**A 63-residue minibinder against bacterial ribosome-binding factor A**

The target is ribosome-binding factor A from Bacteria.

Target sequence: MSNRVEKLNSEFKRYIAELLQKKVKDPRITEMYTILEVDCDKELTTAKVYVSVYSTDEQRAAQTFLAIKESEPLLRKEIGRSMHIRKVPQFVFIPDTTMKYAQKITELLNEISKD

Starting binder sequence: SRNRRKVRRIMKKAKEIFAEIKDIDSYEFRMKKLSRLLEERGFDPEDIEEFEEEAIEEFEEEQ

Backbone model:
């Protein structure tokens, strides 16, 4: 049932992003962030949620990520209600610094492709 | 082949780029993103998968 899991991943990604914006009123969320991808296991027990936080302030970025991570119980409750599903996976939030690596990888690929 | 050697070289340098990543899930995410980019560039999926798996195993062993 890979198509079902892929569909769930897309729906979880959308709902998490919307709920963080509209329902989570944690003042520690001060920095811009993106929900990059959701990877739910086939048994629907755990879903990895990859998050990038964009900030020049390391402390505020860490604070923003921590608040997102601590929102997990609220997110699970709201998603269960909104999607009308009995089994909502536990969301495990994983930090990722997409901008830090994207440019370096692009330069690496371009360098080796030329040679 | 030459393309296989390029994939291996890219993966080794990517390990250096990702050197400060301490979490296996973050590392795997980055490697999967790189693998997708390599497929888009026309590299052989079998070579990509082989070296991706090797990189992840090496990361786990270094933990």
């Amino acid at each position: 049932m890979s198509n079902r899991v892929e569909k769930l991943n897309s729906e979880f990604k959308r709902y998490i992003a919307e709920l963080l914006q509209k329902k989570v009123k944690d003042p520690r969320i001060t920095e811009m962030y993106t929900i990059l991808e959701v990877d739910c296991d086939k048994e629907l027990t755990t879903a990895k949620v990859y998050v990038s936080v964009y900030s020049t302030d390391e402390q505020r970025a860490a604070q923003t990520f921590l608040a997102i991570k601590e929102s997990e119980p609220l997110l699970r409750k709201e998603i269960g209600r909104s999607m009308h599903i009995r089994k909502v996976p536990q969301f495990v939030f994983i930090p990722d610094t997409t901008m830090k690596y994207a440019q370096k990888i692009t330069e690496l690929l371009n360098e080796i492709s030329k040679d | 082949s030459r393309n296989r050697r390029k994939v291996r070289r890219i993966m080794k340098k990517a390990k250096e780029i990702f050197a400060e990543i301490k979490d296996i899930d973050s590392y795997e995410f980055r490697m999967k993103k790189l693998s997708r980019l390599l497929e888009e560039r026309g590299f052989d999926p079998e070579d990509i998968e082989e070296f991706e798996e090797e990189a992840i195993e090496e990361f786990e062993e270094e933990q």

All structures and binding effects described here were computed; none were measured in the laboratory.

Trial 1 combined two mutations in the binder's first helix, R9Y and F18M. Arg9 packed against the target's Ile112, and Phe18 packed against Tyr101 and Ile105. It was this pair that was being evaluated, and the resulting binder was predicted to be a far looser binder of the target than the parent sequence, which was kept. The model reached no reliable placement, so there were no new contacts to interpret, and the two mutations could not be told apart.

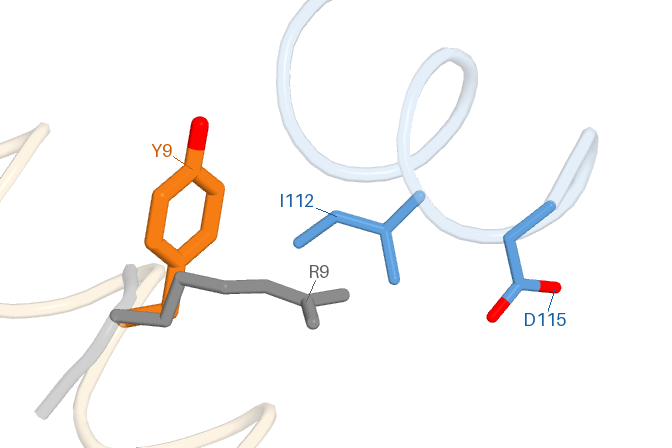
Close-up of R9Y, with the old side chain in gray, the new one in orange and the target's Ile112 and Asp115 in blue. These views use one predicted model apiece and draw its polar contacts as dashes; only those that persist from model to model count as bonds in the text.

Trial 2 made one mutation, S26Q, in the second helix. The Ser26 side chain hydrogen-bonded to the backbone of the target's Pro95. S26Q was predicted to enhance affinity, and it was carried forward. Yet Gln26 was modelled making only slight contact with Ile94 and Pro95, so the contacts did not explain the gain.

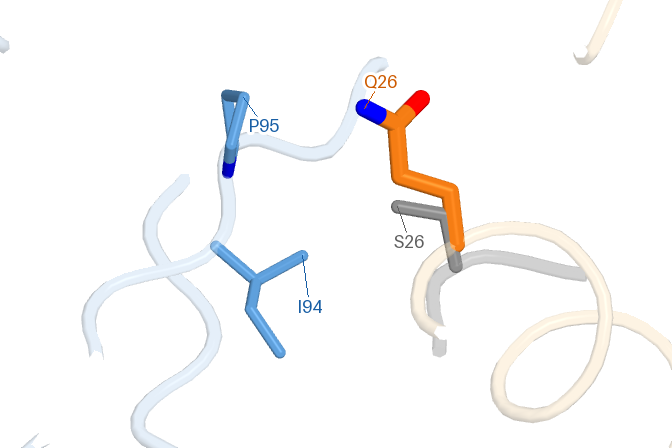
Close-up of S26Q beside the target's Ile94 and Pro95.

Trial 3 paired F18M with E20L. Phe18 still packed on the target's Tyr101 and Ile105, while Glu20, in the loop between the helices, formed a salt bridge with Lys100 and a hydrogen bond with Tyr101. Taken together, the two mutations were predicted to make binding far less tight than in the parent sequence, which stayed in place. No trustworthy pose emerged. One plausible factor is that leucine has no charge to offer Lys100, but F18M may have contributed too.

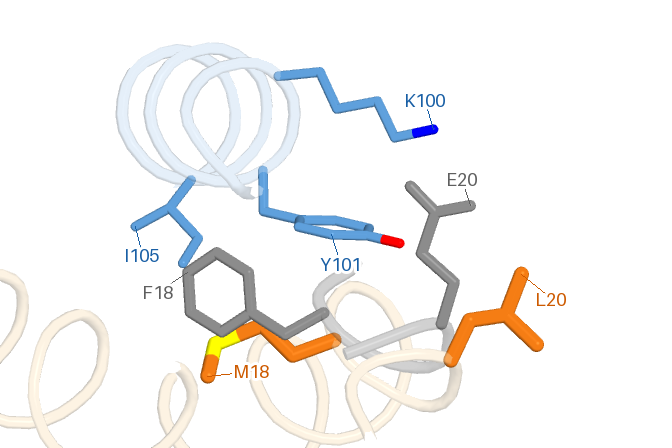
Close-up of F18M and E20L beside the target's Lys100, Tyr101 and Ile105.

Trial 4 paired I10M, in the first helix, with I21L, in the loop. Ile10 packed against the target's Leu108, Leu109 and Ile112, and Ile21 against Tyr101. It was I10M with I21L that was being evaluated, and the result was predicted to be a much looser binder than the parent sequence, which was retained. The model could not place this variant dependably. Both replacements are hydrophobic, so the problem may have been shape rather than polarity.

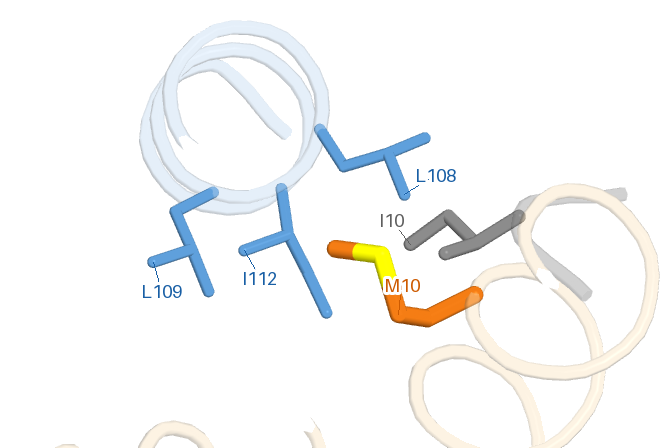
Close-up of I10M beside the target's Leu108, Leu109 and Ile112.

Trial 5 tested L34V alone. Leu34, in the second helix, made only light contact with the target's Ile105 and Leu109. L34V was predicted to diminish affinity severely, and the parent sequence stood. Again the pose was unreliable. Such light contacts do not account for so large a loss.

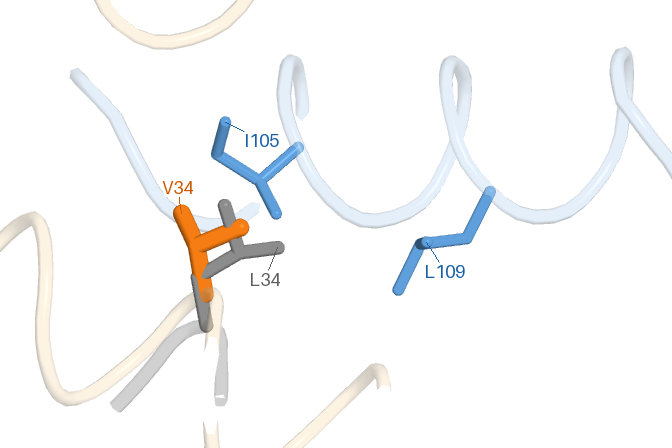
Close-up of L34V beside the target's Ile105 and Leu109.

Trial 6 combined I10A with E20D. Ile10 packed on the target's Leu108, Leu109 and Ile112; Glu20 held its salt bridge with Lys100 and its hydrogen bond with Tyr101. The double variant was predicted to bind the target more tightly than the parent sequence, and both mutations were carried forward. Ala10 kept only the packing on Leu108. Asp20 kept both polar contacts and also packed on Tyr101. Elsewhere, the binder's Phe43 gained contact with Ile112 as Arg9 lost it. Preserving the negative charge opposite Lys100 probably helped, though the pair was not separated.

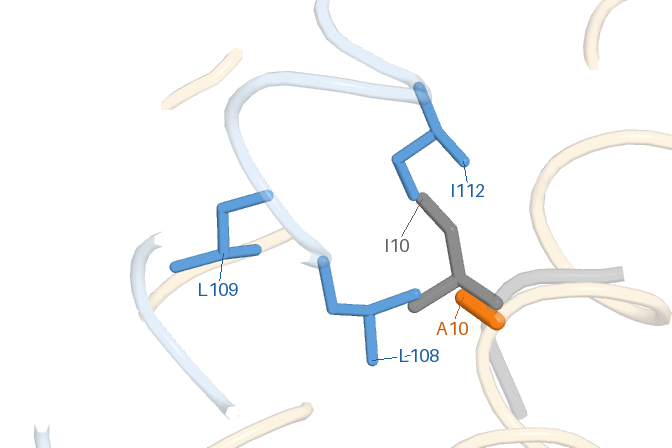
Close-up of I10A beside the target's Leu108, Leu109 and Ile112.

Trial 7 combined Q26M and R30Y, both in the second helix. In the parent sequence Gln26 now hydrogen-bonded to the backbone of the target's Pro95, while Arg30 formed a salt bridge with Asp96, hydrogen-bonded to Thr98 and packed on Tyr101. It was this pair that was being evaluated, and it was predicted to give a far looser binder than the parent sequence, which remained. No confident placement was found. Methionine's side chain cannot replace the hydrogen bond at Pro95, a possible part of the loss.

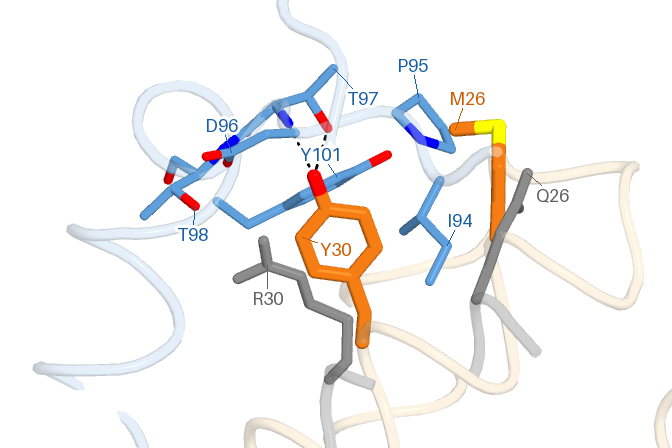
Close-up of R30Y and Q26M beside the target's Ile94, Pro95, Asp96, Thr97, Thr98 and Tyr101.

Trial 8 combined R30N with K33N. Arg30 had the contacts just described, and Lys33, also in the second helix, formed a salt bridge with the target's Glu37. Together, R30N and K33N were predicted to enhance affinity, and both were carried forward. Asn30 hydrogen-bonded to Thr97 and packed on Thr98 and Tyr101, while Asn33 packed on Thr98. Gln26 gained a hydrogen bond and packing at Thr97. The salt bridges of Arg30, Lys33 and Arg36 were lost, so a better fit of small polar side chains to the threonines may have outweighed lost charge pairing.

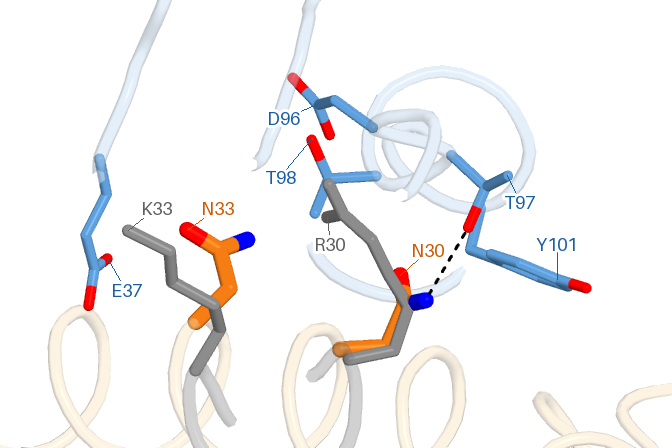
Close-up of R30N and K33N beside the target's Glu37, Asp96, Thr97, Thr98 and Tyr101.

Trial 9 paired A10V with Q26S. Ala10 lightly touched the target's Leu108 and Ile112; Gln26 hydrogen-bonded to Thr97 and to the backbone of Pro95. The double variant was predicted to bind the target less tightly than the parent sequence, which was kept. Val10 packed more fully on Leu108 and Ile112, but Ser26 was left with a slight contact to Ile94. The lost hydrogen bonds are the likelier cause, even though the binder's Glu28 gained a salt bridge with Lys48.

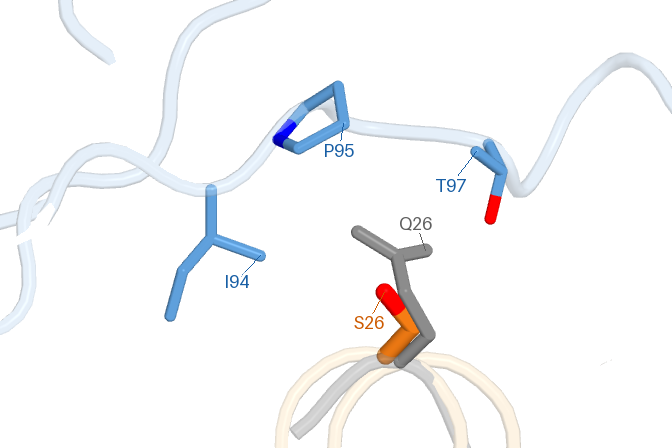
Close-up of Q26S beside the target's Ile94, Pro95 and Thr97.

Trial 10 tested D20Y alone. Asp20 formed a salt bridge with the target's Lys100 and both hydrogen-bonded to and packed on Tyr101. It was D20Y that was being evaluated, and the resulting binder was predicted to be much looser than the parent sequence, which stayed. Tyr20 still packed on Tyr101, but the whole pose shifted and the binder's Asp25 lost its contacts with Lys48 and Ile94. The likely reason is that tyrosine lacks the negative charge that paired with Lys100.

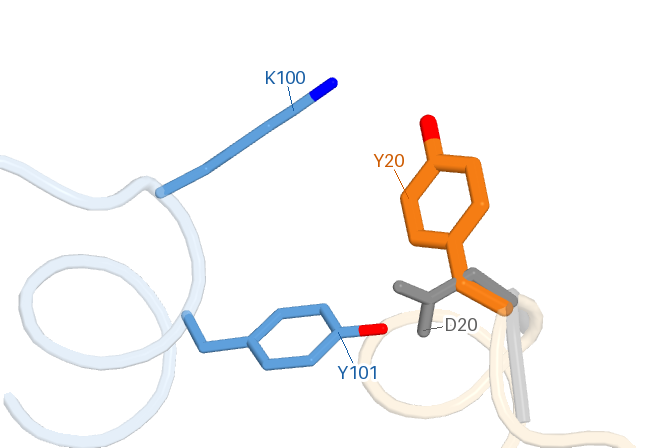
Close-up of D20Y beside the target's Lys100 and Tyr101, with the old binder laid onto the new pose.

Trial 11 combined D25A and L34V in the second helix. Asp25 formed a salt bridge with the target's Lys48 and packed on Lys48 and Ile94; Leu34 packed on Ile105 and Leu109. The pair was predicted to diminish affinity greatly, and the parent sequence was retained. Ala25 kept its packing but not its salt bridge, and Val34 reached only Ile105. Losing the charge at position 25 may have hurt, although Glu28 picked up a salt bridge with Lys48 and L34V was present as well.

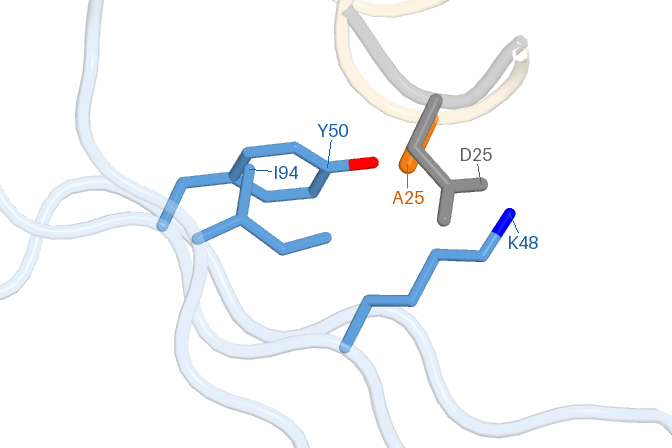
Close-up of D25A beside the target's Lys48, Tyr50 and Ile94.

Trial 12 paired Q26A with L38M. Gln26 had its hydrogen bonds to Thr97 and the Pro95 backbone, and Leu38, further along the second helix, packed on the target's Leu109. The double variant was predicted to bind the target far less tightly than the parent sequence, which was kept. Ala26 only grazed Ile94, and Met38 made light contact with Leu109 and Ile112. Alanine's side chain cannot hydrogen-bond, a probable contributor, but the two effects were not isolated.

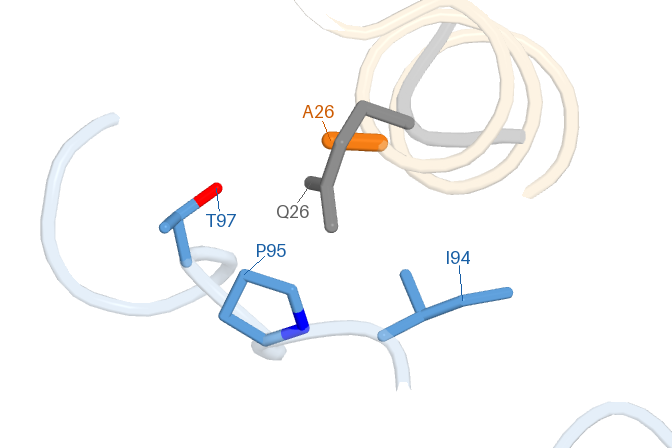
Close-up of Q26A beside the target's Ile94, Pro95 and Thr97.

Trial 13 combined F18V with L34V. Phe18 packed on the target's Tyr101 and Ile105, and Leu34 on Ile105 and Leu109. It was this pair that was being evaluated, and it was predicted to give a tighter binder than the parent sequence; both mutations were carried forward. Val18 kept Tyr101 and Val34 kept Ile105. Arg9 gained a salt bridge with Asp115, but that contact also appeared in trials 11 and 12, so it cannot explain the gain by itself. Trimming both side chains near Ile105 may have suited the fit better than trimming one.

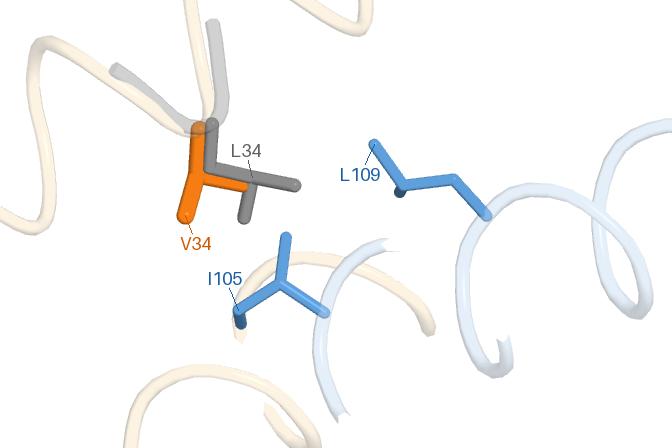
Close-up of L34V beside the target's Ile105 and Leu109.

Trial 14 paired K6R with R9Q in the first helix. Lys6 packed on the target's Ile112 and Asp115 and hydrogen-bonded to the Asp115 backbone; Arg9 packed on Ile112 and formed a salt bridge with Asp115. Together they were predicted to leave affinity about intact, and the parent sequence was not replaced. Arg6 took up a salt bridge with Asp115 while Gln9 kept only Ile112, so the charge pairing probably just changed hands.

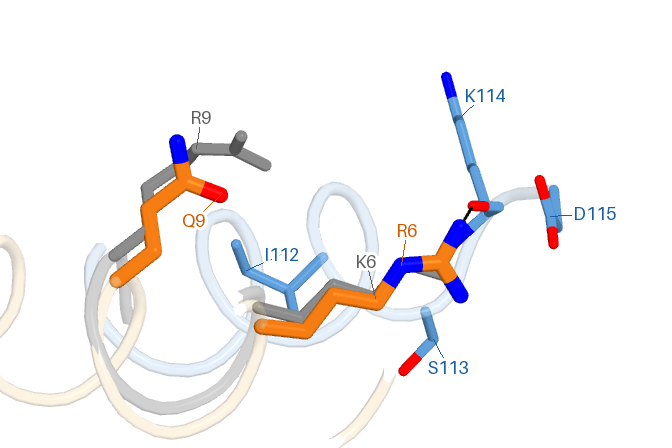
Close-up of K6R and R9Q beside the target's Ile112, Ser113, Lys114 and Asp115.

Trial 15 paired V18F with L37K. Val18 packed on the target's Tyr101, and Leu37, in the second helix, packed on Leu109. The double variant was predicted to bind the target about as tightly as the parent sequence, which stayed. Phe18 regained Ile105, and Lys37 still packed on Leu109, perhaps through the carbon chain beneath its charge.

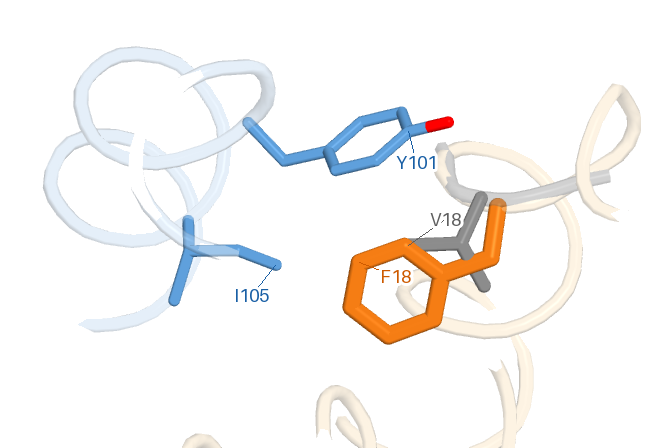
Close-up of V18F beside the target's Tyr101 and Ile105.

Trial 16 tested Q26N alone. Gln26 hydrogen-bonded to the backbone of the target's Pro95 and packed on Thr97. It was Q26N that was being evaluated, and the result was predicted to be a far looser binder than the parent sequence, which was kept. Asn26 only brushed Ile94, Pro95 and Thr97. Asparagine carries the same amide on a shorter side chain, so reach may matter, though Ser26 had made the Pro95 bond in the starting model.

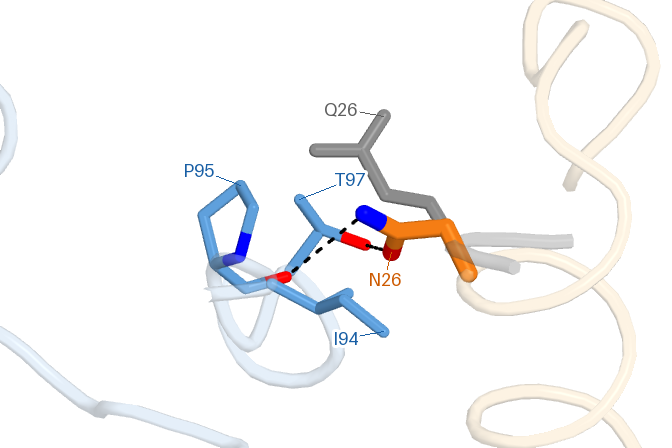
Close-up of Q26N beside the target's Ile94, Pro95 and Thr97.

Trial 17 paired I17Y, in the first helix, with N30Q. Ile17 packed on the target's Tyr101, Lys104, Ile105 and Leu108; Asn30 hydrogen-bonded to Thr97 and packed on Thr98 and Tyr101. The pair was predicted to diminish affinity sharply, and the parent sequence was retained. The model offered no dependable pose. Both new side chains are larger, so crowding is possible, but neither was tested alone.

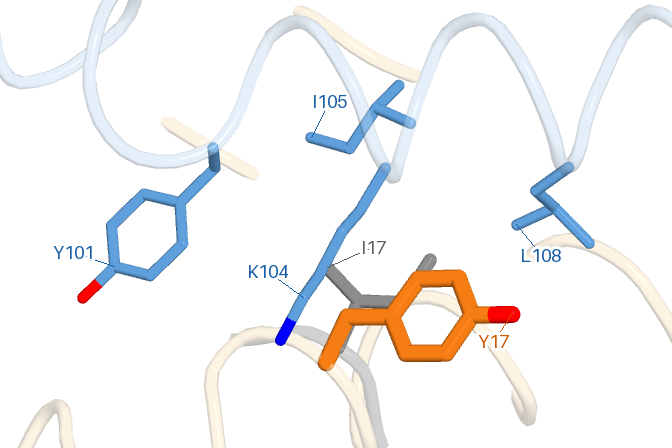
Close-up of I17Y beside the target's Tyr101, Lys104, Ile105 and Leu108.

Trial 18 paired V18L with R41L. Val18 packed on the target's Tyr101, and Arg41, late in the second helix, packed on Leu109 and Asn110 and hydrogen-bonded to Asn110, Ser113 and the Leu109 backbone. The double variant was predicted to bind the target less tightly than the parent sequence, which was kept. Leu18 still packed on Tyr101, but Leu41 kept only packing, on Leu109 and Ser113. Leucine cannot replace arginine's hydrogen bonds, the likeliest reason.

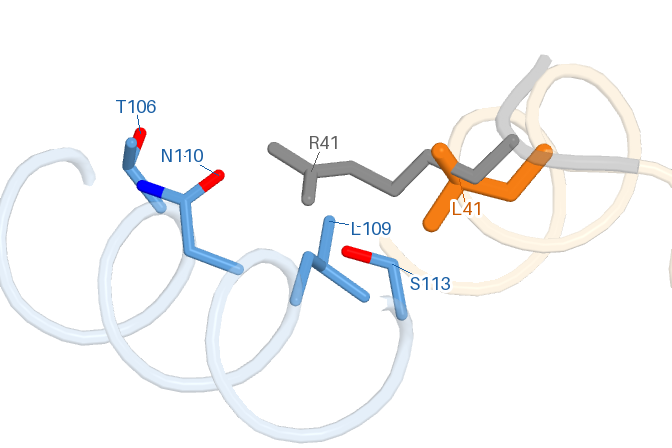
Close-up of R41L beside the target's Thr106, Leu109, Asn110 and Ser113.

Trial 19 paired E28R with L37Q in the second helix. Glu28 had no steady contact with the target, and Leu37 packed on Leu109. It was this pair that was being evaluated, and the resulting binder was predicted to be tighter than the parent sequence; both mutations were carried forward. Arg28 still had no steady contact, and Gln37 still packed on Leu109. The binder's unchanged Lys32 and Arg36 gained salt bridges with Glu37, which may have helped.

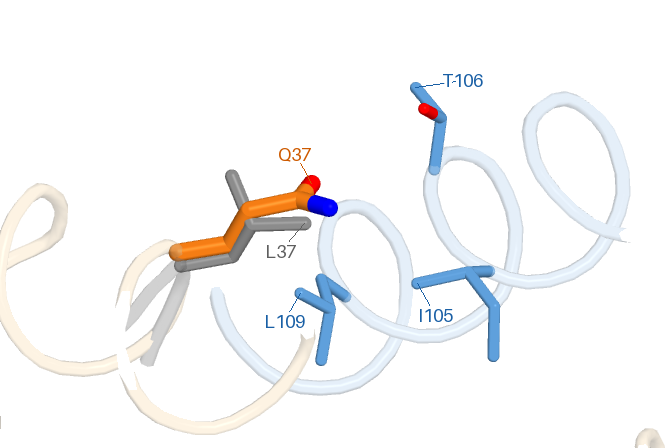
Close-up of L37Q beside the target's Ile105, Thr106 and Leu109.

The overall best was therefore the trial 19 design, predicted to bind far more tightly than the starting one. It carried I10A, F18V, E20D, S26Q, E28R, R30N, K33N, L34V and L37Q.

Final binder sequence: SRNRRKVRRAMKKAKEIVADIKDIDQYRFNMKNVSRQLEERGFDPEDIEEFEEEAIEEFEEEQ

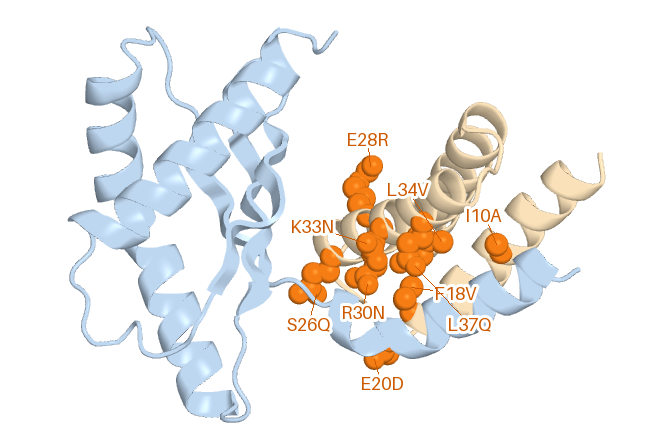
The whole final complex, with the target in pale blue, the binder in pale orange and the side chains that differ from the start as orange spheres.

What this target wants, as far as the predictions go, is a hydrophobic core ringed by specific polar contacts. In the first helix they favor keeping Ile17 against Tyr101, Lys104, Ile105 and Leu108, with a small residue at position 10. Position 18 accepted valine or phenylalanine, while the variants with methionine or leucine there fared worse, always alongside another mutation. Near Asp115, positive charge at position 6 or 9 looks useful.

The clearest polar lessons are at positions 20 and 26. Position 20 favors an acid facing Lys100, and D20Y alone was heavily penalized. Position 26 favors glutamine near Pro95 and Thr97; asparagine alone did badly, and serine, alanine and methionine did poorly in pairs. Asp25 opposite Lys48 and Arg41 near Asn110 and Ser113 also seem worth keeping, though each was tested only alongside another mutation. Asparagine at 30 and 33 suits the threonine patch, again judged as a pair.

Position 37 appears tolerant, since leucine, lysine and glutamine all packed on Leu109. Position 34 depends on its surroundings: valine was unfavorable alone but acceptable with F18V. The predictions advise against removing the acid at 20, shortening Gln26, or judging a core mutation without its neighbors.